# Shaping a minibinder against a bacterial aldolase

A proline, set in a loop between a phenylalanine and an aspartate, is the landmark of this site on a bacterial enzyme, the bifunctional 4-hydroxy-2-oxoglutarate aldolase/2-dehydro-3-deoxy-phosphogluconate aldolase. All structures and changes in binding described here are computed, not measured.

Target sequence: MDKKTVIKAIEENKIVVILRGLDKDQLFNTVSAIRKGGIKCCEVTYDARGIISDEETASNIRMLVDSFPDMHVGAGTVLTEKQVELTAYAGGEFIISPDVNPAIIKKTVAMNLVSMPGALTPSECTLAHRSGADFIKLFPNSEMKPTYLKAISAPLSHLKFIAVGGVNENNVVDYLNAGAVGIGVGSAITDKKLIESGDYATLTALAKKYTDAIKSCK

Starting minibinder, 87 residues: MDLKLYVNRKLTEGELKKVEEILKRMYRKVTGKELKIDLAKLKSNKTENGIEITDDIIVVKFKDSEGKNFRLKLGKDFEIIRFILLR

A model of the two together, with the target as the first chain:
């Protein structure tokens, strides 16, 4: 099994949509909507509180993998090796974490999944890369502005940064121009009010703003 | 055997044979067993679960003789993205 194709898909699409705290029906409808807007990559987050079980989250990943074969589905908030295993068995293609844990990174690589751990400082970024990470999730990015990304990537130009935190339709191009190979977007696309009201047509239009903006940079 | 092929275009007989060869090879690698299939006359589906596939990918889903569910996902040019036993 060759993860190089998944790495290429992430680099070509340049956006990963973060799906946090949605039930199975909301997940299906949200992914259907953003897919119509041109989104090709999404992550389903595990629940660090343990209220939603790991097995239920993995079941949700499998549902999306089965329902949307042209989507690249991965897992987020991955903090344990079991969550890596459950994601792989569900058909997930990549693992996103909020932190650098070399054991999780190495497990991800051993299972031939794309690894994208969260890091903010040069030491964290280099530890993640040394452990086998394919991308660096620059997180939490919201307080750092694109100039931080430009500054950290200058001496670390061999790293592939995904900017996550505070990214929206108005600044996504700024992060790509600053050198991010992609971006992660959560609540700015997965708007709670739209999802709760069932306004998936507006979600599609919102997703299209991002994919259109990204096309303008290519 | 309950086997479904999902792709957004009609595959040629040569392309179907290539998918078949990849599927048999990966099934043998994972299970140690031979998969008896013939994809040459299998009707492809543009739509899975009411949703039309829009990318140039190929997905094969099947259940083997032991009831185990498998999924093969190929990219354009028939690169193997993922072959897994679904749980």
């Amino acid at each position: 099994m060759d993860k190089k194709t998944v790495i290429k898909a992430i680099e070509e699409n340049k956006i990963v949509v973060i799906l946090r705290g949605l039930d199975k029906d909301q997940l299906f409808n949200t992914v259907s909507a953003i897919r119509k807007g041109g989104i090709k990559c999404c992550e389903v987050t595990y629940d660090a509180r343990g209220i939603i079980s790991d097995e239920e989250t993995a079941s949700n990943i499998r549902m999306l993998v089965d329902s949307f074969p042209d989507m690249h589905v991965g897992a987020g908030t991955v903090l344990t090796e079991k969550q890596v295993e459950l994601t792989a068995y569900a058909g997930g293609e990549f693992i996103i974490s909020p932190d650098v844990n070399p054991a999780i990174i190495k497990k991800t690589v051993a299972m031939n999944l794309v690894s994208m751990p969260g890091a903010l400082t040069p030491s964290e970024c280099t530890l993640a890369h040394r452990s086998g990470a394919d991308f660096i999730k620059l997180f939490p990015n919201s307080e750092m502005k694109p100039t931080y990304l430009k500054a950290i990537s200058a001496p670390l130009s061999h790293l592939k940064f995904i900017a996550v935190g505070g990214v929206n339709e108005n600044n996504v191009v700024d992060y790509l121009n600053a050198g991010a190979v992609g971006i992660g977007v959560g609540s700015a696309i997965t708007d709670k009010k739209l999802i709760e009201s069932g306004d998936y047509a507006t979600l599609t239009a919102l997703a299209k703003k991002y994919t259109d903006a990204i096309k303008s940079c290519k | 055997m309950d086997l479904k092929l999902y792709v957004n275009r009609k595959l040629t007989e040569g392309e179907l044979k290539k998918v078949e060869e990849i599927l048999k090879r990966m099934y043998r690698k994972v299970t140690g067993k031979e998969l008896k299939i013939d994809l040459a006359k299998l009707k492809s589906n543009k739509t899975e679960n009411g949703i039309e596939i829009t990318d140039d990918i190929i997905v094969v889903k099947f259940k083997d003789s032991e009831g185990k569910n498998f999924r093969l996902k190929l990219g354009k040019d028939f690169e193997i993205i993922r072959f897994i036993l679904l749980r």

Every mutation is in the binder. Each variant is made from, and compared with, the incumbent: the best design so far.

## The binder's loops and neighbouring strands

What does Asn49→Trp/Ile80→Val/Phe83→Met do, at two loop positions and one in strand 4?

Result: The predicted effect is negative. Neither the start nor this variant can be placed reliably on the target, so contacts cannot explain the loss.

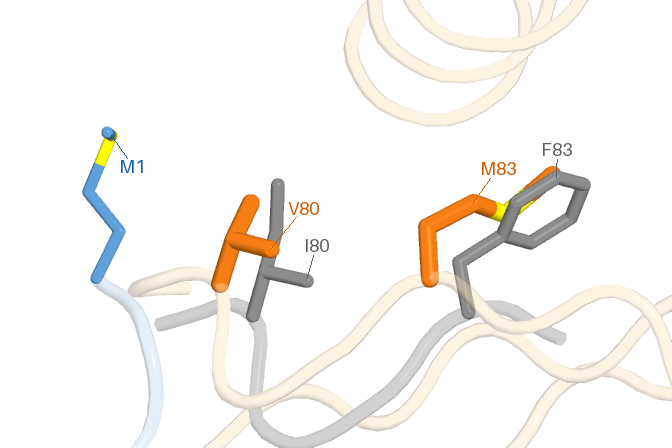
Ile80→Val and Phe83→Met are shown with target Met1; in the close-ups, old side chains are gray, new ones orange and target residues blue. Only one of the repeated predictions is pictured each time, with dashes for its possible hydrogen bonds; the description keeps to bonds found in a majority of the models.

How does the loop respond to Ile51→Glu/Thr54→Asp/Asp55→Ser?

Result: The predicted effect is about neutral, and the start remains the incumbent. The loop becomes more acidic, but the binder's position is still unresolved.

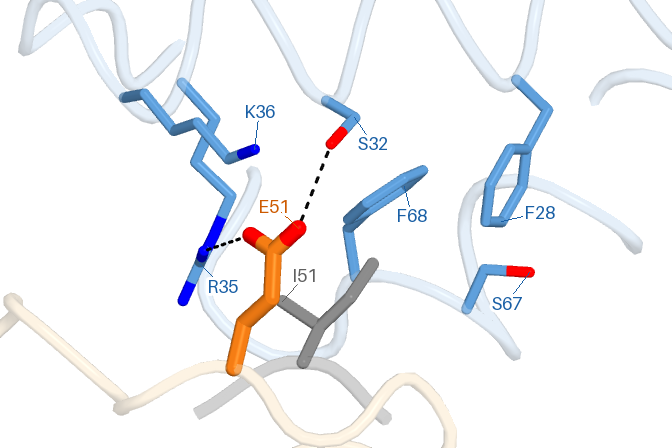
Ile51→Glu is shown with target Phe28, Arg35, Lys36 and Phe68.

What follows from Ile53→Trp/Ile57→Tyr/Arg87→Met?

Result: A negative effect is predicted. Large aromatics enter a loop and strand 2, and the last residue loses its charged side chain. Without a trustworthy complex, the cause stays open.

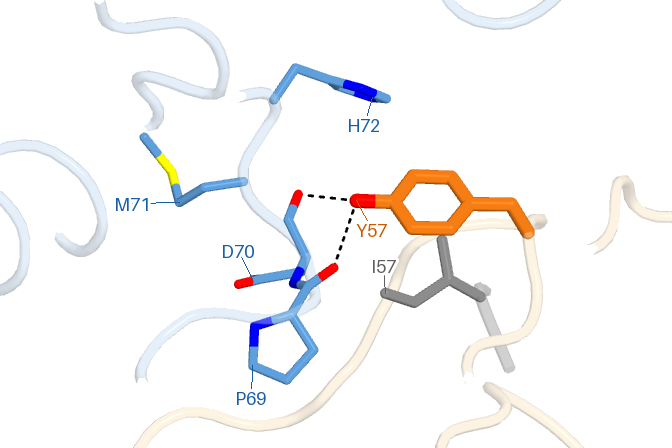
Ile57→Tyr is shown with target Pro69, Asp70, Met71 and His72.

What about the single loop mutation Ile51→Lys?

Result: Its predicted effect is negative, and the start is kept. A flexible cation replaces a hydrophobic side chain, but there are no dependable contacts to compare.

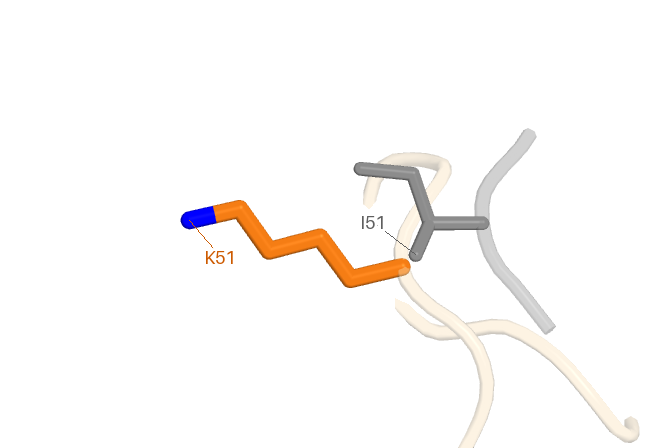
Ile51→Lys is shown with the old binder laid onto the new pose and no target residue near enough to draw.

How does Ile57→Val/Gly75→Asn/Ile84→Val fare, across strands 2, 3 and 4?

Result: The predicted effect is strongly positive, and this variant becomes the incumbent. The binder, previously unplaced, now takes a defined position. Its Val57 rests against target Asp70, its Asn75 grazes target Thr5, and its Val84 lightly brushes target Ala88, Tyr89 and Gly91.

Valine keeps isoleucine's strand-friendly branching with one carbon fewer, which may let the sheet settle against the target. The three mutations arrive together, however, so none can be credited alone.

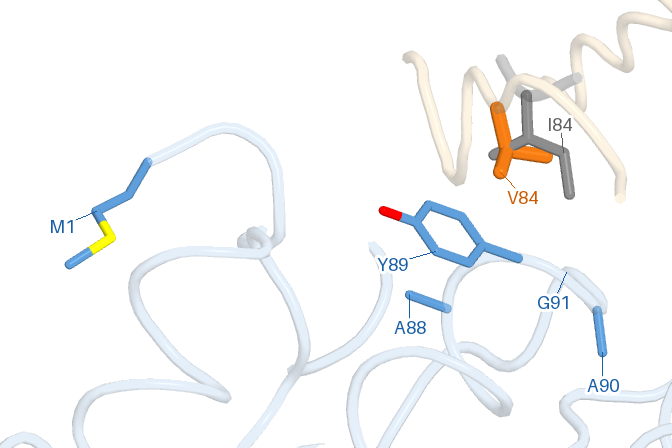
Ile84→Val is shown with target Ala88, Tyr89, Ala90 and Gly91.

## Around the target's proline loop

What happens with Thr47→Asp, in a binder loop?

Result: The predicted effect is large and negative. Binder Thr47 hydrogen-bonds to the backbone of target Ser67 and lies against that residue and target Pro69. Aspartate keeps only the proline contact, and binder Ile51 also loses its packing on target Phe28. A charged aspartate cannot donate a hydrogen bond as threonine's hydroxyl can, so the loop may lose a fastening that positions its other residues.

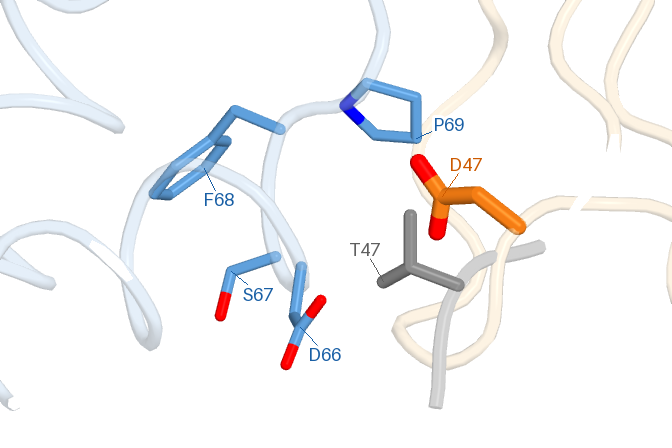
Thr47→Asp is shown with target Asp66, Ser67, Phe68 and Pro69.

What comes of Ile51→Glu/Val57→Ile/Leu86→Arg?

Result: The combination has a negative predicted effect. Binder position 51 trades packing on target Phe28 and Phe68 for a salt bridge to target Arg35. Isoleucine at 57 reaches target Pro69 as well as Asp70.

Like the leucine before it, binder Arg86 lies against target Arg62, but now like charges meet. It gains a salt bridge to target Asp66 and a hydrogen bond to the backbone of target Ala90, while binder Arg87 loses its backbone hydrogen bond with target Tyr89. The new polar contacts apparently fail to repay the repulsion and lost contacts, though each mutation's share is unknown.

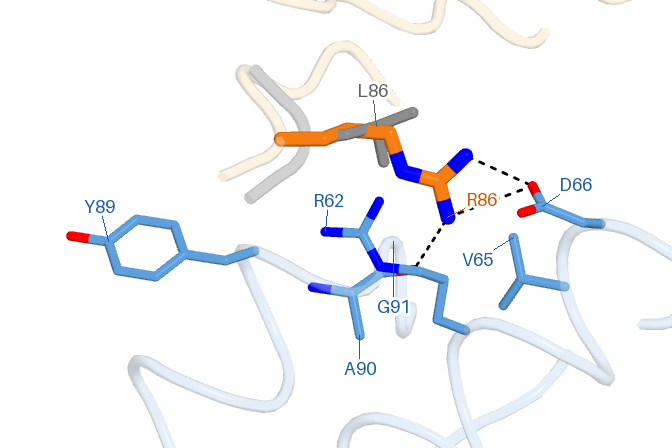
Leu86→Arg is shown with target Arg62, Asp66, Tyr89 and Ala90.

How does the design take Ile53→Phe/Thr54→Ile/Val57→Ala?

Result: The predicted effect is strongly negative. In the incumbent, Ile53 sits on target Pro69, Thr54 hydrogen-bonds to target Arg35 and through its own backbone to target Asp70, and Val57 touches that aspartate. The variant has no reliable placement. Extra bulk at 53, the missing hydroxyl at 54 or reduced packing at 57 could each contribute.

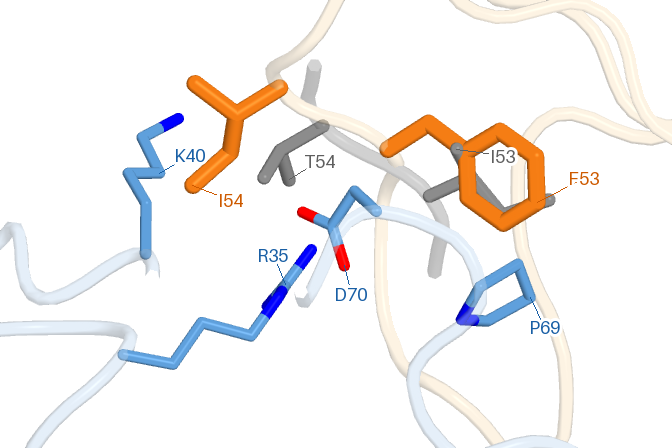
Ile53→Phe and Thr54→Ile are shown with target Arg35, Lys40, Pro69 and Asp70.

## The binder's sheet and C-terminal tail

What does Arg82→Lys do in strand 4?

Result: A large negative effect is predicted. Binder Arg82 hydrogen-bonds to the backbone of target Ala88 and Gly92 and lies along target Glu93 and Leu113. With lysine, the model no longer settles on a complex. Since the charge is unchanged, what probably matters is arginine's reach and its flat guanidinium group, which can bridge separate backbone carbonyls.

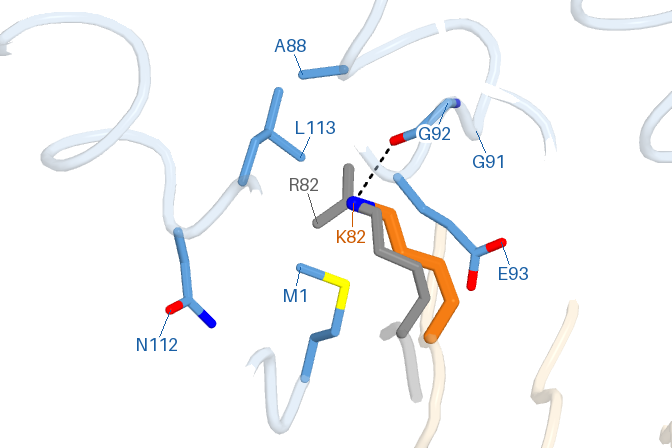
Arg82→Lys is shown with target Ala88, Gly92, Glu93 and Leu113.

And Lys61→Ile/Glu79→Val/Arg87→Asn?

Result: Here the predicted effect is strongly negative. The incumbent's Lys61, in strand 2, forms a salt bridge with target Asp66, and its Glu79 touches target Thr5. Its Arg87 rests on target Tyr89, with a hydrogen bond between their backbones. The variant's placement is uncertain. Isoleucine cannot make the salt bridge, a plausible cost that cannot be separated from the other two changes.

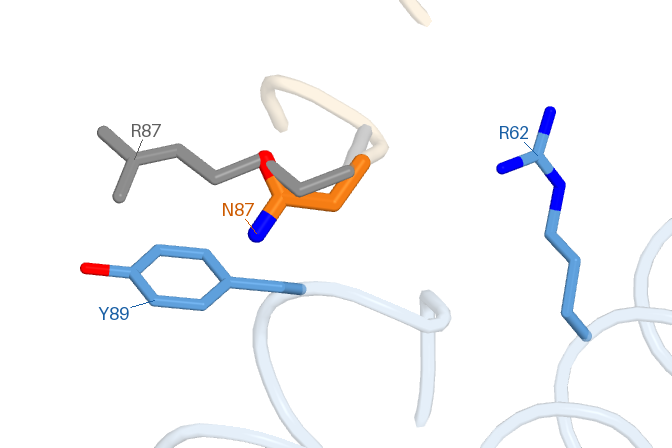
Arg87→Asn is shown with target Arg62 and Tyr89.

What does Leu86→Met do in the tail?

Result: With a large positive predicted effect, this variant becomes the incumbent. Leucine contacts only target Arg62, whereas methionine also lies against target Ala90 and Gly91. The backbone of binder Arg87 gains a hydrogen bond to target Arg62, and binder Thr54 takes over from Asp55 in packing against target Asp70.

Unbranched and flexible, methionine seems to fit between the target's helices and the adjoining loop. It also brings no positive charge next to target Arg62, unlike the arginine tried here earlier.

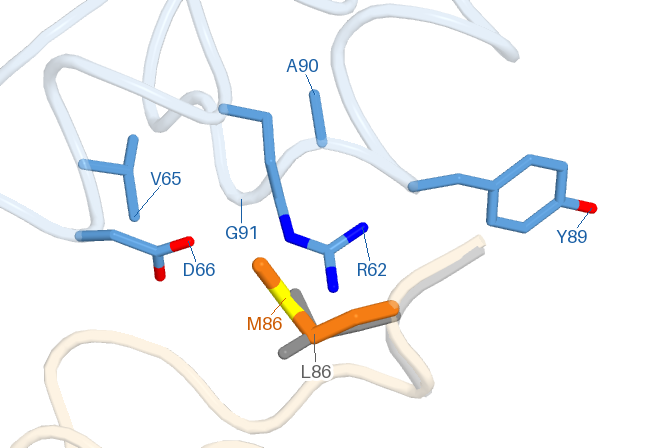
Leu86→Met is shown with target Arg62, Val65, Ala90 and Gly91.

How does strand 4 respond to Val84→Arg?

Result: The predicted effect is sharply negative. The incumbent's Val84 packs against target Tyr89, and with arginine no dependable complex emerges. A long, charged side chain probably fits poorly where a compact hydrophobic one meets the tyrosine.

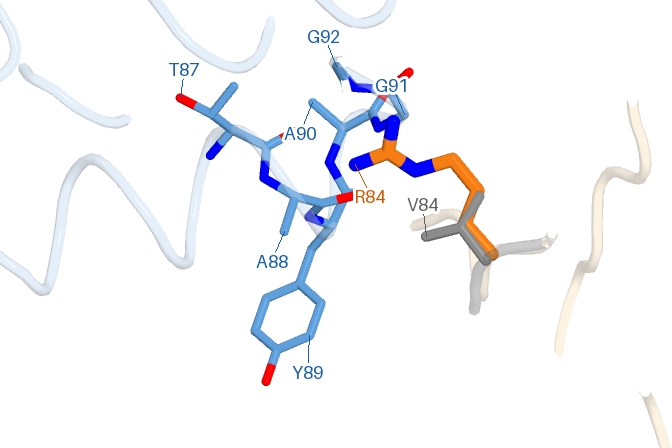
Val84→Arg is shown with target Ala88, Tyr89 and Gly91, the variant laid onto the earlier design's pose.

## The target's phenylalanines and nearby backbone

What follows from Asn49→Gln/Ile53→Tyr/Arg71→Ile?

Result: Together they have a strongly negative predicted effect. Binder Asn49 touches target Phe28 and hydrogen-bonds to target Ser67, while binder Ile53 rests on target Pro69. Binder Arg71, in strand 3, lies against target Val65 and hydrogen-bonds to its backbone. The variant cannot be positioned with confidence. Isoleucine's side chain cannot replace that arginine's bond, and an aromatic may crowd the proline, but neither idea is tested alone.

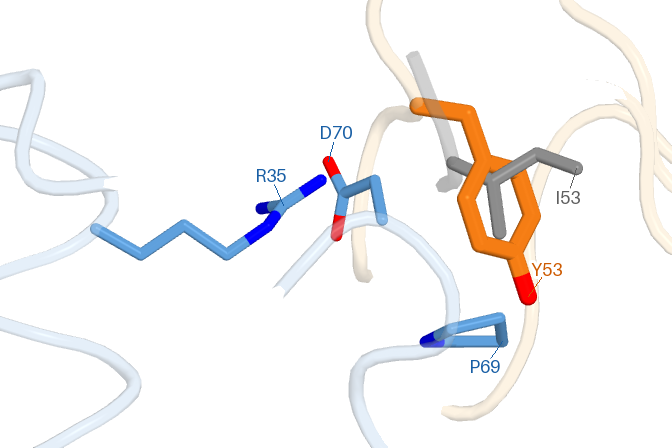
Ile53→Tyr is shown with target Arg35, Pro69 and Asp70.

What happens with Ile51→Ser/Val59→Ile/Arg71→Leu?

Result: The predicted effect is negative by a wide margin. Binder Ile51 packs against target Phe28 and Phe68, whereas serine makes no lasting contact. Leucine at 71 loses the hydrogen bond to target Val65 and only skims that residue. Binder Asn49 also loses its bond to target Ser67, and binder Thr54 its packing on target Asp70.

Firmer contact between binder position 59 and target Pro69, and new packing of binder Ile53 on target Asp70, apparently cannot compensate.

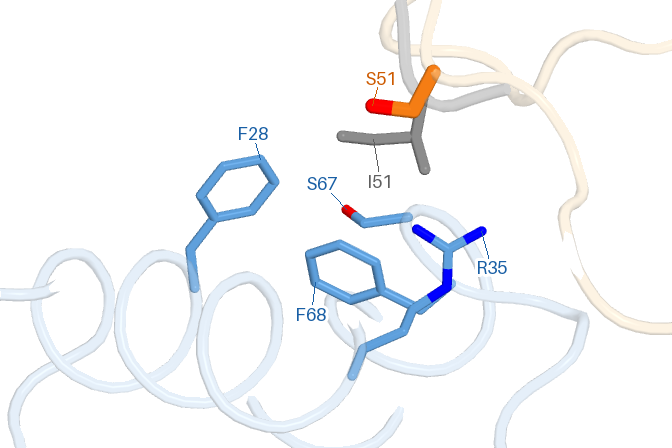
Ile51→Ser is shown with target Phe28, Arg35, Ser67 and Phe68.

What does Ile51→Val do on its own?

Result: The predicted effect is negative, and the incumbent stays. Valine still touches target Phe28 and Phe68, but contacts shift along the loop. Binder Glu48 meets target Asp66, and binder Asp55 gains a salt bridge to target Lys40 while nearing the like-charged target Asp70. Binder Thr54 stops packing on that aspartate. The smaller side chain may cover the rings less fully, although the contacts give no single clear cause.

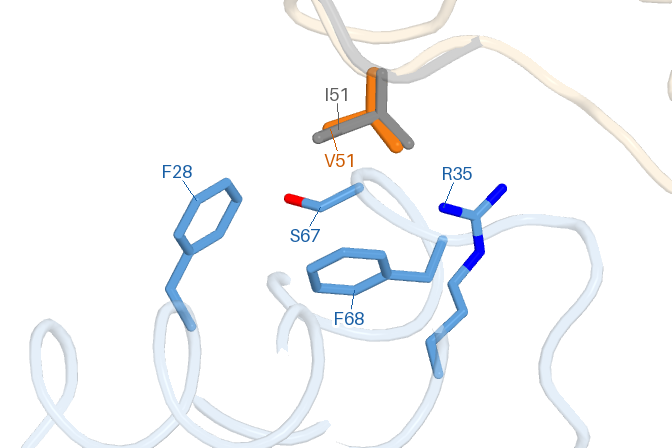
Ile51→Val is shown with target Phe28, Arg35, Ser67 and Phe68.

## The whole interface

The best design carries Ile57→Val/Gly75→Asn/Ile84→Val/Leu86→Met. Relative to the start, the predicted effect is strongly positive, and the interface is modelled with confidence.

Final sequence: MDLKLYVNRKLTEGELKKVEEILKRMYRKVTGKELKIDLAKLKSNKTENGIEITDDVIVVKFKDSEGKNFRLKLNKDFEIIRFVLMR

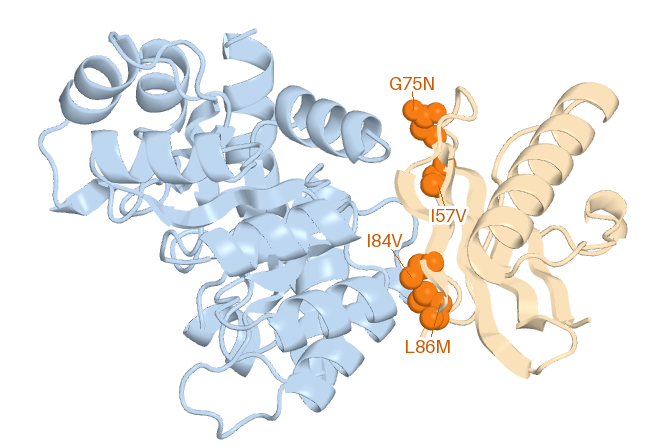
The final complex is shown with the target pale blue, the binder pale orange and side chains that differ from the start as orange spheres.

Around the target's proline loop, the predictions favor aliphatic packing flanked by small hydrogen-bonding side chains. Binder Ile51 covers target Phe28 and Phe68, and binder Ile53 and Val57 meet target Pro69. Binder Thr47 and Asn49 bond to target Ser67, and binder Thr54 to target Asp70.

On the sheet, they favor long basic side chains that reach target backbone and acidic groups. The clearest case is binder Arg82, bridging target Ala88 and Gly92. Binder Lys61, Arg71 and Lys73 play similar roles in the model, but none is tested alone. Toward the C terminus, they favor a compact valine at binder position 84 and a flexible, neutral methionine at 86, with binder Arg87 lying against target Tyr89.

The predictions argue against aspartate at binder position 47, valine or lysine at 51, lysine at 82 and arginine at 84. On the weaker evidence of combined mutations, they also disfavor aromatics at 53, aliphatic residues at 71, and giving up hydrophobic packing at 51 and 86 for salt bridges.